Target, a DUF5615 family PIN-like protein from Saprospirales (possibly one domain of it): MLKFVVDTQLPRKLSDKLDELGADSIHVSHYLAGHLFDDIEIKEIAIGQDRIIVSKDADFHNHFVLKGSPPKILLLKVGNISNKELLRFIELHYPDIFSFFEQGNNMIVIDRQSIAVYR

Starting binder, a nanobody (VHH) of 121 residues: QVQLVETGGGLVQPGGSLRLSCAASGFIFSESIMGWARQVPGKGLEWVSYIIFDGTSKYQDSVKGRFTISRDNAKSTVYLQMNSLKPEDTAVYYCATDALPGPGSKPQPSWGQGTQVTVSS

The two are predicted to dock like this:
Amino acid sequence: MLKFVVDTQLPRKLSDKLDELGADSIHVSHYLAGHLFDDIEIKEIAIGQDRIIVSKDADFHNHFVLKGSPPKILLLKVGNISNKELLRFIELHYPDIFSFFEQGNNMIVIDRQSIAVYR
Amino acid sequence: QVQLVETGGGLVQPGGSLRLSCAASGFIFSESIMGWARQVPGKGLEWVSYIIFDGTSKYQDSVKGRFTISRDNAKSTVYLQMNSLKPEDTAVYYCATDALPGPGSKPQPSWGQGTQVTVSS
Repeated sequence: MLKFVVDTQLPRKLSDKLDELGADSIHVSHYLAGHLFDDIEIKEIAIGQDRIIVSKDADFHNHFVLKGSPPKILLLKVGNISNKELLRFIELHYPDIFSFFEQGNNMIVIDRQSIAVYR
Repeated sequence: QVQLVETGGGLVQPGGSLRLSCAASGFIFSESIMGWARQVPGKGLEWVSYIIFDGTSKYQDSVKGRFTISRDNAKSTVYLQMNSLKPEDTAVYYCATDALPGPGSKPQPSWGQGTQVTVSS
């Protein structure tokens, strides 16, 4: 079972969808002070609770390039997307996301055309 | 069951200091974010400070440099050291957490009973 922490910029409904797909997901807004969290708090939650960060923010990509894992990262490069389209997108790709993390990849970058995986 | 018990409030003169303590039980303290909020008379509840697992902390601008949050995971206790107190710091101070009851659960907000801090001549 994969565990996630979903960044503030993504909708809570995405976190709910991940739960429906069999994950253990927390959205940053589940925390009382979640509206105050930046990348530092999100990274420490991910490391301390062994969760994969789900984000659209290139800053997590830059962190991975410089410092590696932990934390593990799922980066969604989907641009301006409706919640409905985002939920369908994640549902479509979840089997691959699951498989790639189970294979030991530490970062997955997904856009509408491709999936890139990193150790 | 989640329990948060604040102590250390009281009456203090402007410029004085107080140290609040919050004893916690009933959840995985070391994996929970701890914090302080306050209810200022005639105003809503406002956050004061929070501290995450390894001591990373953040403060409301009005208390930055005067207040220090800390935690002792071995004692399941969070502290708020309040220095250079001002009349506007007068409030009921609440310990708060986003408790994790167990694996697969969501963070659950929980609050203590509050402790009164009064800063007055």

Residues are numbered sequentially along each chain, not by an antibody scheme. The site on the target centred on a helix carrying Ile40, Glu41, Glu44, Ile45, Gly48 and Gln49, and on the preceding stretch of His30, Tyr31, Leu32, Ala33, Leu36, Phe37 and Asp38. Asp19 and a strand containing Asp24, Ser25 and Ile26 lay to one side. The binder's CDR2 faced the helix, CDR1 reached Tyr31, Phe37, Ile45 and Gln49, and CDR3 ran from Leu32 across to Asp19. Framework residues Trp47 and Trp111 rested against the target's Leu36 and Leu32, respectively.

Every structure and outcome here was computed by a structure prediction model, and none was measured in a laboratory. Each trial made one replacement in the template, meaning the best design up to that point, and was judged against it.

In trial 1, p.Thr56Val was predicted to be harmless but no improvement. In CDR2, threonine had only grazed the target's Ile40 and Glu44, whereas valine, similar in shape but nonpolar, settled against both and against Glu41. The binder's Asp54 also ceased to crowd the like-charged Glu44. These changes brought no net benefit, and the starting design remained the template.

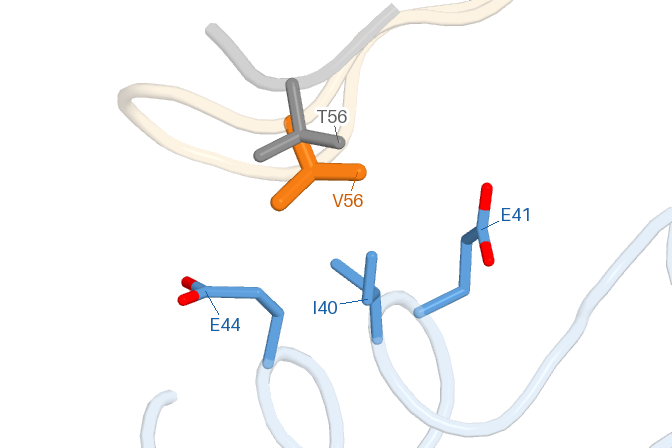
The p.Thr56Val replacement beside target Ile40, Glu41 and Glu44, with the old side chain in gray, the new one in orange and target residues in blue. Only one of the repeated predictions is pictured each time, with dashes for its possible hydrogen bonds; the discussion ignores those that don't recur across predictions.

Trial 2 introduced p.Asp54Lys, which came out ahead in the prediction. The CDR2 aspartate had placed a negative charge beside the target's Glu44. Lysine stayed in contact with that glutamate, and the backbone of binder residues 53, 54 and 55 now formed hydrogen bonds to it. No salt bridge appeared, so the likely benefit was a more compatible charge that let the loop settle around Glu44. Lys54 was carried forward in the template.

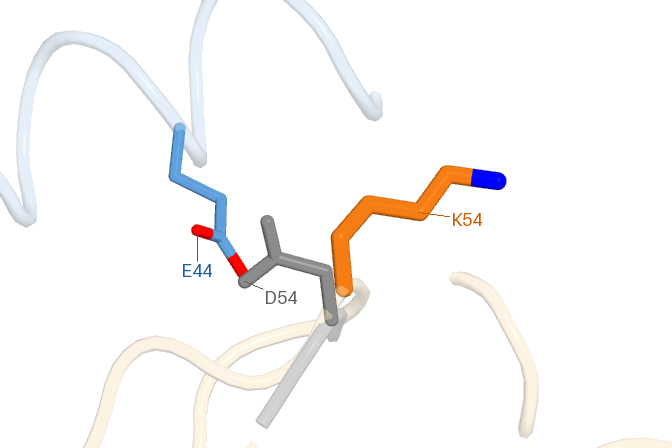
The p.Asp54Lys replacement beside target Glu44.

With p.Lys106Gly in trial 3, the design ranked far worse. This CDR3 lysine had formed a salt bridge with the target's Asp19, donated a hydrogen bond to the backbone of Ser25 and leaned against His30. Glycine kept none of these, and CDR2 also lost part of its hold on Glu44. The long, positively charged side chain appeared to anchor this end of the interface, although glycine's flexibility may have added to the damage.

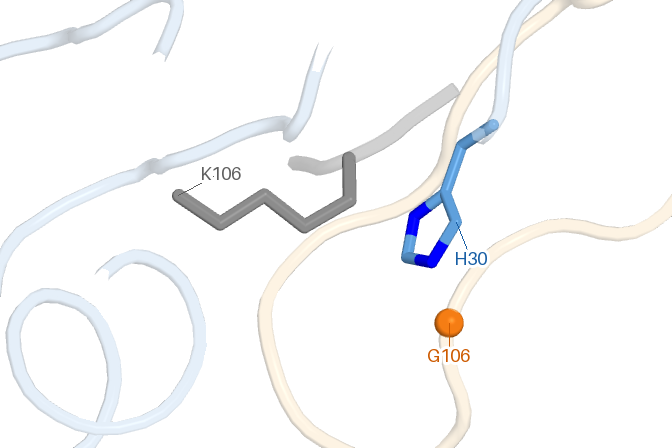
The p.Lys106Gly replacement near target His30, with the old binder laid onto the new pose.

The replacement in trial 4, p.Phe53Lys, was predicted to be harmful. The CDR2 phenylalanine had spread across the target's Glu44, Ile45, Gly48 and Gln49. Lysine gained a salt bridge to Glu44 but left the rest of that surface, and the neighbouring Lys54 lost its own contact with the glutamate. A ring covering the helix seemed to be worth more here than another positive charge.

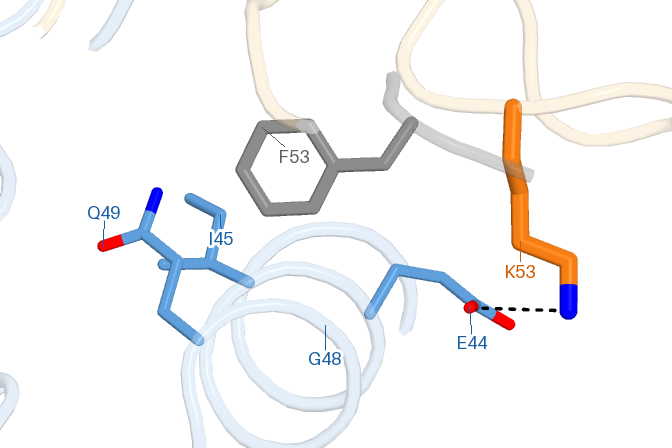
The p.Phe53Lys replacement with target Glu44, Ile45, Gly48 and Gln49.

Trial 5 tested p.Thr97Asp, and it came out behind in the prediction. Threonine, at the base of CDR3, had only brushed the target's Leu32, and aspartate made no lasting contact. Farther away, the backbone hydrogen bonds from binder Phe53 and Gly55 to target Glu44 disappeared. With so little direct contact at stake, the cost may have arisen within the nanobody.

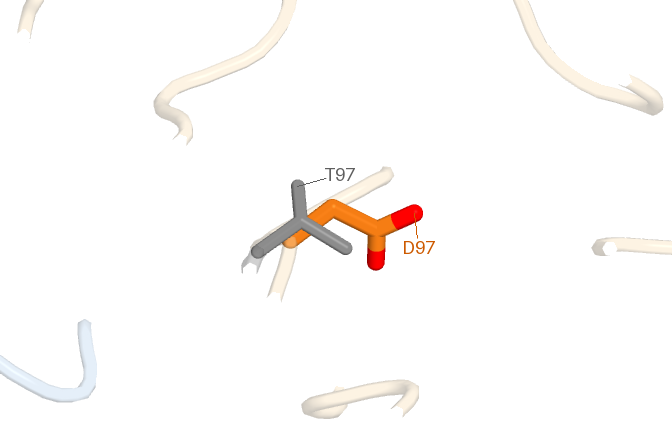
The p.Thr97Asp replacement, with no target residue close enough to be drawn.

At the same position, p.Thr97Phe ranked worse in trial 6. The ring found no stable partner on the target, while backbone hydrogen bonds were lost from binder Glu31 to target Gln49 and from binder Phe53 and Lys54 to Glu44. Since a charged and an aromatic residue both fell behind, the small, branched threonine may have served to support the loop's shape.

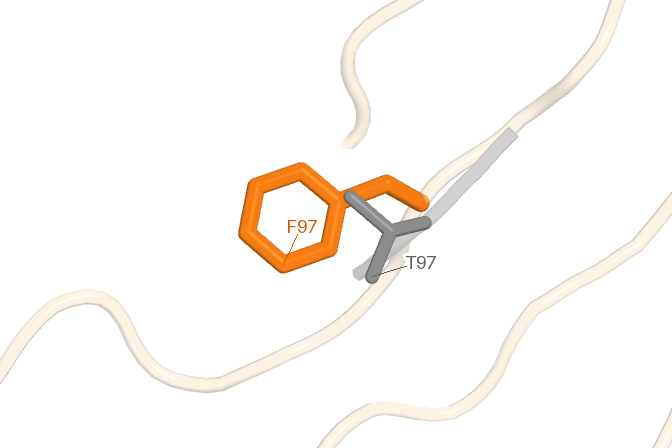
The p.Thr97Phe replacement, with no target residue near enough to be shown.

In trial 7, p.Pro107Ile was predicted to be tolerated, leaving the ranking about level. Isoleucine lay against the target's Ile26, His30 and Tyr31, as the CDR3 proline had, suggesting that either nonpolar side chain could cover this patch. Binder Lys106 gained a salt bridge to target Asp24, while Phe53 and Lys54 lost their backbone hydrogen bonds to Glu44. Losing those bonds therefore did not always signal a poorer design. The template kept proline.

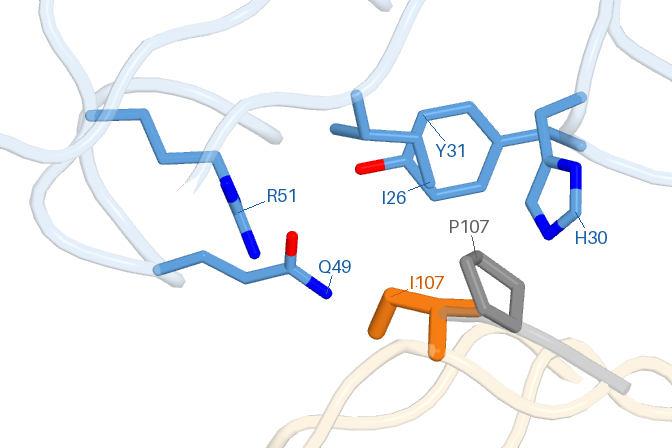
The p.Pro107Ile replacement among target Ile26, His30, Tyr31, Gln49 and Arg51.

Trial 8 made the replacement p.Asp98Asn, which was predicted to be damaging. Like the CDR3 aspartate, asparagine touched the target's Tyr31 and Leu32 and hydrogen-bonded to the Leu32 backbone. Elsewhere, binder Lys58 lost its hydrogen bond to the backbone of target Leu36. The local contacts did not explain the decline, but the near-identical shapes of the two side chains pointed to the lost charge.

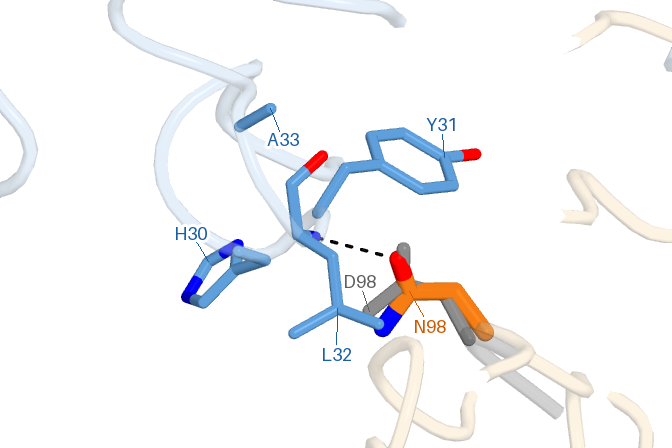
The p.Asp98Asn replacement with target His30, Tyr31, Leu32 and Ala33.

A larger side chain, p.Asp98Tyr, came out behind in the prediction for trial 9. Tyrosine preserved the contacts with target Tyr31 and Leu32, including the hydrogen bond, and binder Trp47 gained contact with Leu32 and Ala33. However, binder Tyr50 parted from Leu36, and Glu31 and Gly55 lost backbone hydrogen bonds to the target helix. The ring may have shifted the binder slightly, and it too lacked aspartate's charge.

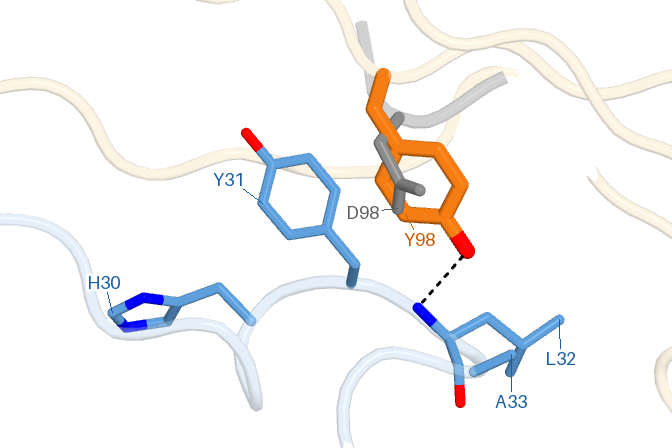
The p.Asp98Tyr replacement beside target His30, Tyr31, Leu32 and Ala33.

For p.Gly104Glu, in trial 10, the ranking was essentially unchanged. The CDR3 glycine had skimmed the target's Asp24, and glutamate made only glancing contact with Asp24 and Met1. Binder Pro107 lost its contact with target His30. The new side chain probably lay too far out on the rim for its charge to matter, and it was not retained.

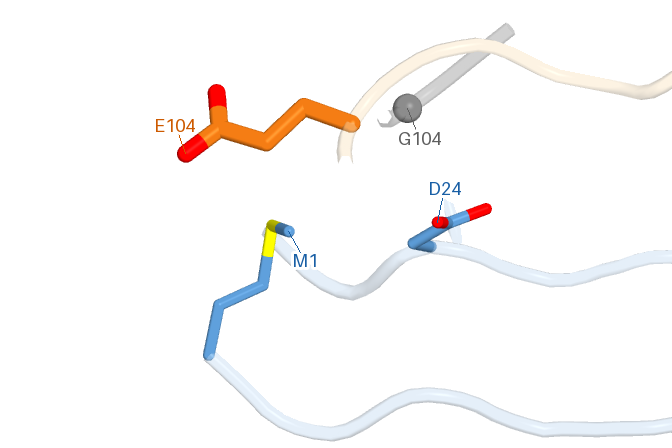
The p.Gly104Glu replacement near target Met1 and Asp24.

In trial 11, p.Ile52Asp was predicted to be severely damaging. The CDR2 isoleucine had nestled against the target's Phe37, Glu41 and Glu44. With aspartate, the model could no longer place the binder reliably, so there were no new contacts to interpret. A plausible cause was the exchange of a nonpolar group for a negative charge wedged between the target's glutamates.

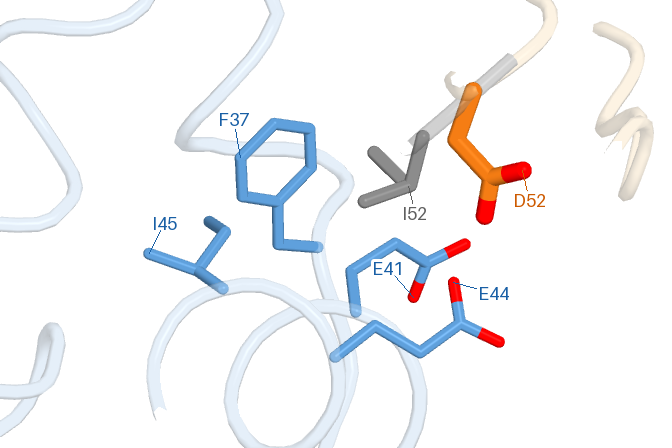
The p.Ile52Asp replacement with target Phe37, Glu41, Glu44 and Ile45.

Trial 12 turned to CDR1, where p.Ile33Phe ranked worse. Phenylalanine met the same hydrophobic target residues as isoleucine: Tyr31, Phe37 and Ile45. Binder Trp47 gained contact with Leu32 and Ala33, but Ile52 drew away from Phe37, and Phe53 and Gly55 lost their backbone hydrogen bonds to Glu44. Isoleucine may already have filled the available space, leaving the larger ring to displace its neighbours.

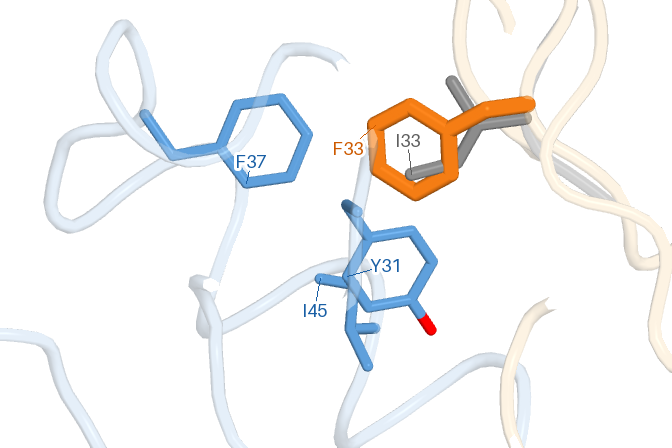
The p.Ile33Phe replacement against target Tyr31, Phe37 and Ile45.

The replacement p.Asp98Thr was predicted to be harmful in trial 13. Threonine kept the contact with target Tyr31 and the hydrogen bond to the Leu32 backbone, but no longer nestled against Leu32, which binder Ala96 now touched. Binder Gly55 lost its bond to Glu44. Neutral residues of quite different shapes had now fallen behind at position 98, suggesting a role for the negative charge, although no salt bridge to the target accounted for it.

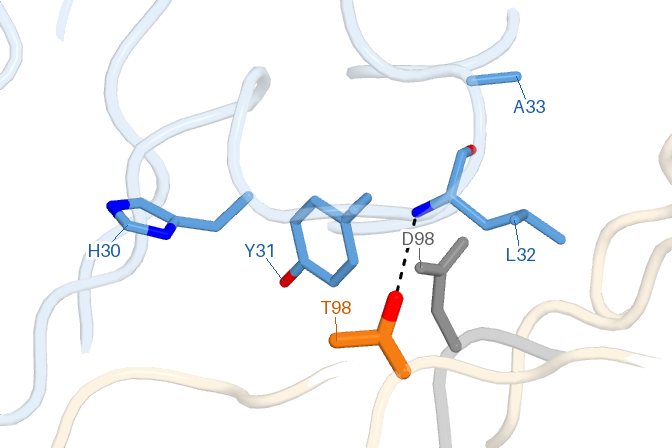
The p.Asp98Thr replacement near target His30, Tyr31, Leu32 and Ala33.

In trial 14, p.Pro109Gln was predicted to be neutral. Glutamine rested against the target's Leu32 just as the CDR3 proline had, and no other contact changed. The position apparently did not depend on proline's rigid ring, but with nothing gained the template stayed as it was.

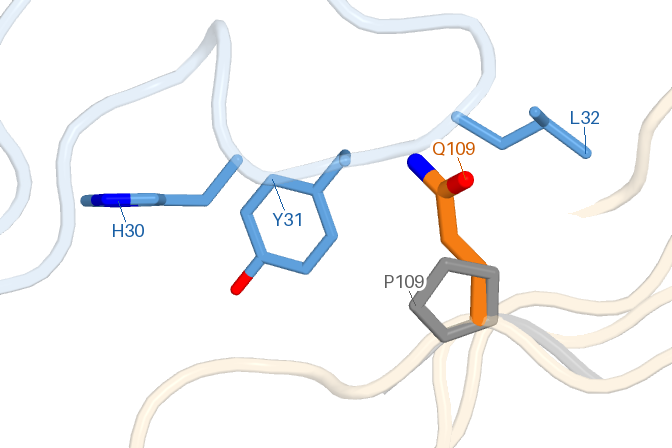
The p.Pro109Gln replacement with target His30, Tyr31 and Leu32.

Trial 15 brought p.Ile52Val, which was predicted to be advantageous. Valine, one carbon smaller, stayed against the target's Glu41 and Glu44 but gave up Phe37. The contacts alone did not explain the improvement, though a smaller side chain may have fitted more comfortably against the helix. Together with the aspartate result, this suggested a preference for a compact, nonpolar residue. Val52 joined Lys54 in the template.

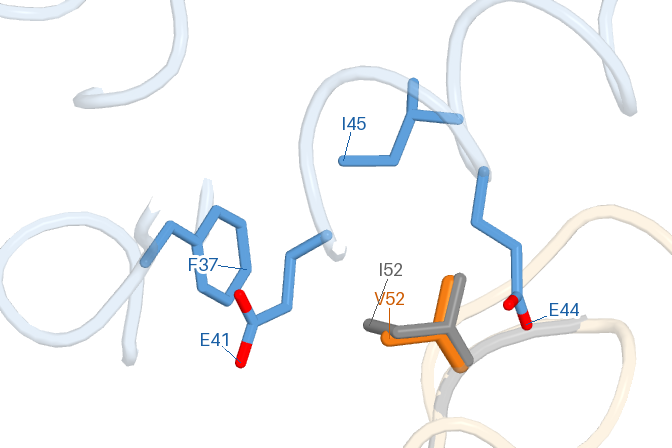
The p.Ile52Val replacement beside target Phe37, Glu41, Glu44 and Ile45.

With p.Leu100Phe in trial 16, the design came out far ahead in the prediction. The CDR3 leucine had scarcely reached the target's Gln49, whereas phenylalanine lay firmly against it. The backbone of binder Gly104 also gained a hydrogen bond to target Asp24, while Phe53 lost its side-chain contact with Glu44. The broader ring probably filled spare room at the end of the helix and helped seat CDR3. Phe100 was added to the template.

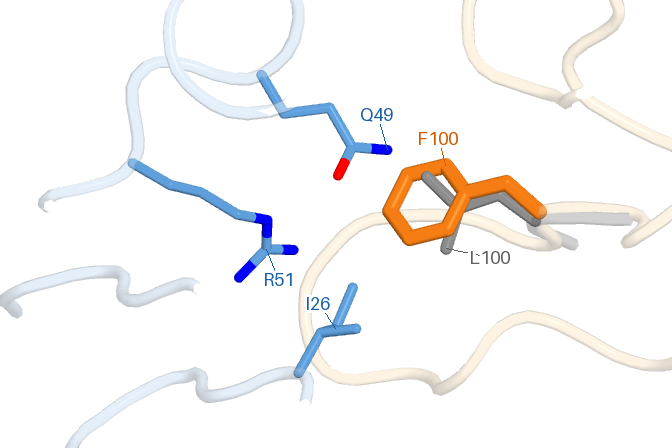
The p.Leu100Phe replacement among target Ile26, Gln49 and Arg51.

In trial 17, p.Ser105Arg was predicted to be harmless, ranking level with the template. Both serine and arginine made only marginal contact with the target's Ile26, and nothing changed elsewhere. Although it sat next to Lys106 in CDR3, the added positive charge found no acidic partner on the target. Serine was kept.

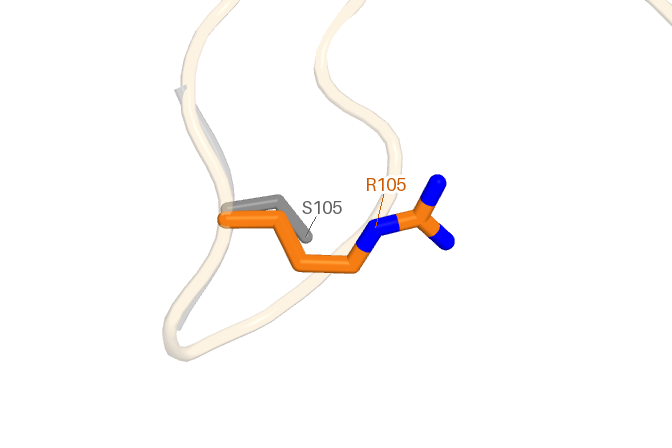
The p.Ser105Arg replacement, with no target residue within drawing distance.

Trial 18 repeated p.Asp98Asn on the template that now held Val52 and Phe100, and it again ranked worse. Asparagine once more reproduced aspartate's contacts with target Tyr31 and Leu32, while this time binder Tyr50 lost contact with target Ala33. The contacts still offered no clear explanation, but the same result in two backgrounds strengthened the case for keeping aspartate.

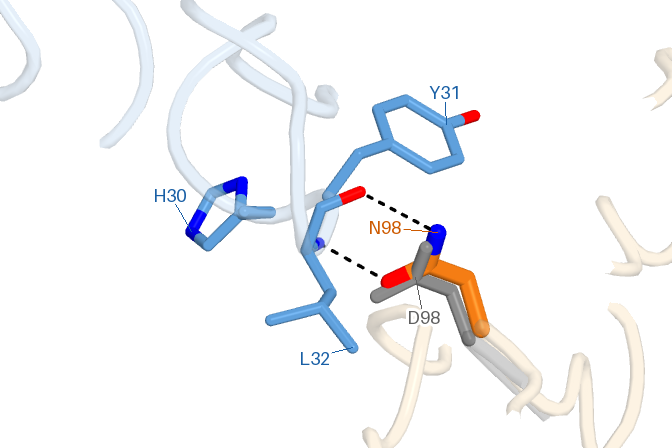
The p.Asp98Asn replacement with target His30, Tyr31 and Leu32.

The best design overall was that of trial 16, carrying p.Ile52Val, p.Asp54Lys and p.Leu100Phe. It ranked far better than the starting nanobody, and its interface was predicted with confidence.

Final binder: QVQLVETGGGLVQPGGSLRLSCAASGFIFSESIMGWARQVPGKGLEWVSYIVFKGTSKYQDSVKGRFTISRDNAKSTVYLQMNSLKPEDTAVYYCATDAFPGPGSKPQPSWGQGTQVTVSS

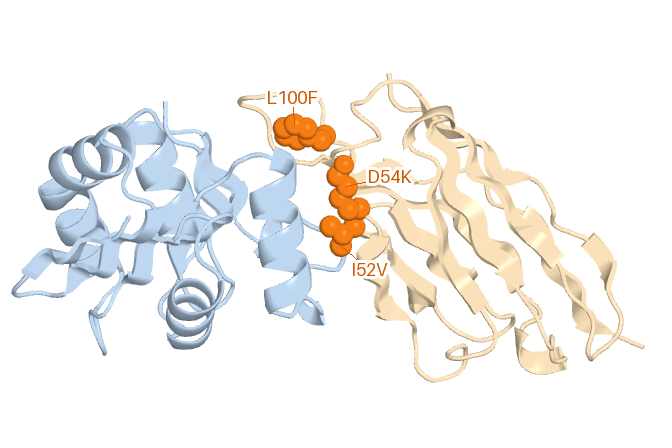
The whole final complex, with the target in pale blue, the binder in pale orange and the side chains that differ from the start as orange spheres.

Against this target, the predictions favored a CDR2 suited to the acidic helix: a compact nonpolar residue at binder position 52, an aromatic ring at 53 over target Ile45, Gly48 and Gln49, and lysine rather than aspartate at 54. In the final model, the backbone of residues 53 to 56 and the Thr56 side chain hydrogen-bonded to target Glu44. Binder Tyr50 hydrogen-bonded to Glu41, and Lys58 formed salt bridges with Asp38 and Glu41, though neither position was varied. In CDR1, isoleucine at 33 suited the target's Tyr31, Phe37 and Ile45.

In CDR3, the predictions favored phenylalanine at 100 against target Gln49, lysine at 106 reaching Asp19 and Ser25, aspartate at 98 beside Tyr31 and Leu32, and threonine at 97. Binder positions 56, 104, 105, 107 and 109 each accepted the one alternative tried, without gain. The changes to avoid, by these predictions, were negative charge at 52 or 54, trading the ring at 53 for lysine, extra bulk at 33, replacing Thr97, neutralizing Asp98 and stripping away the side chain of Lys106.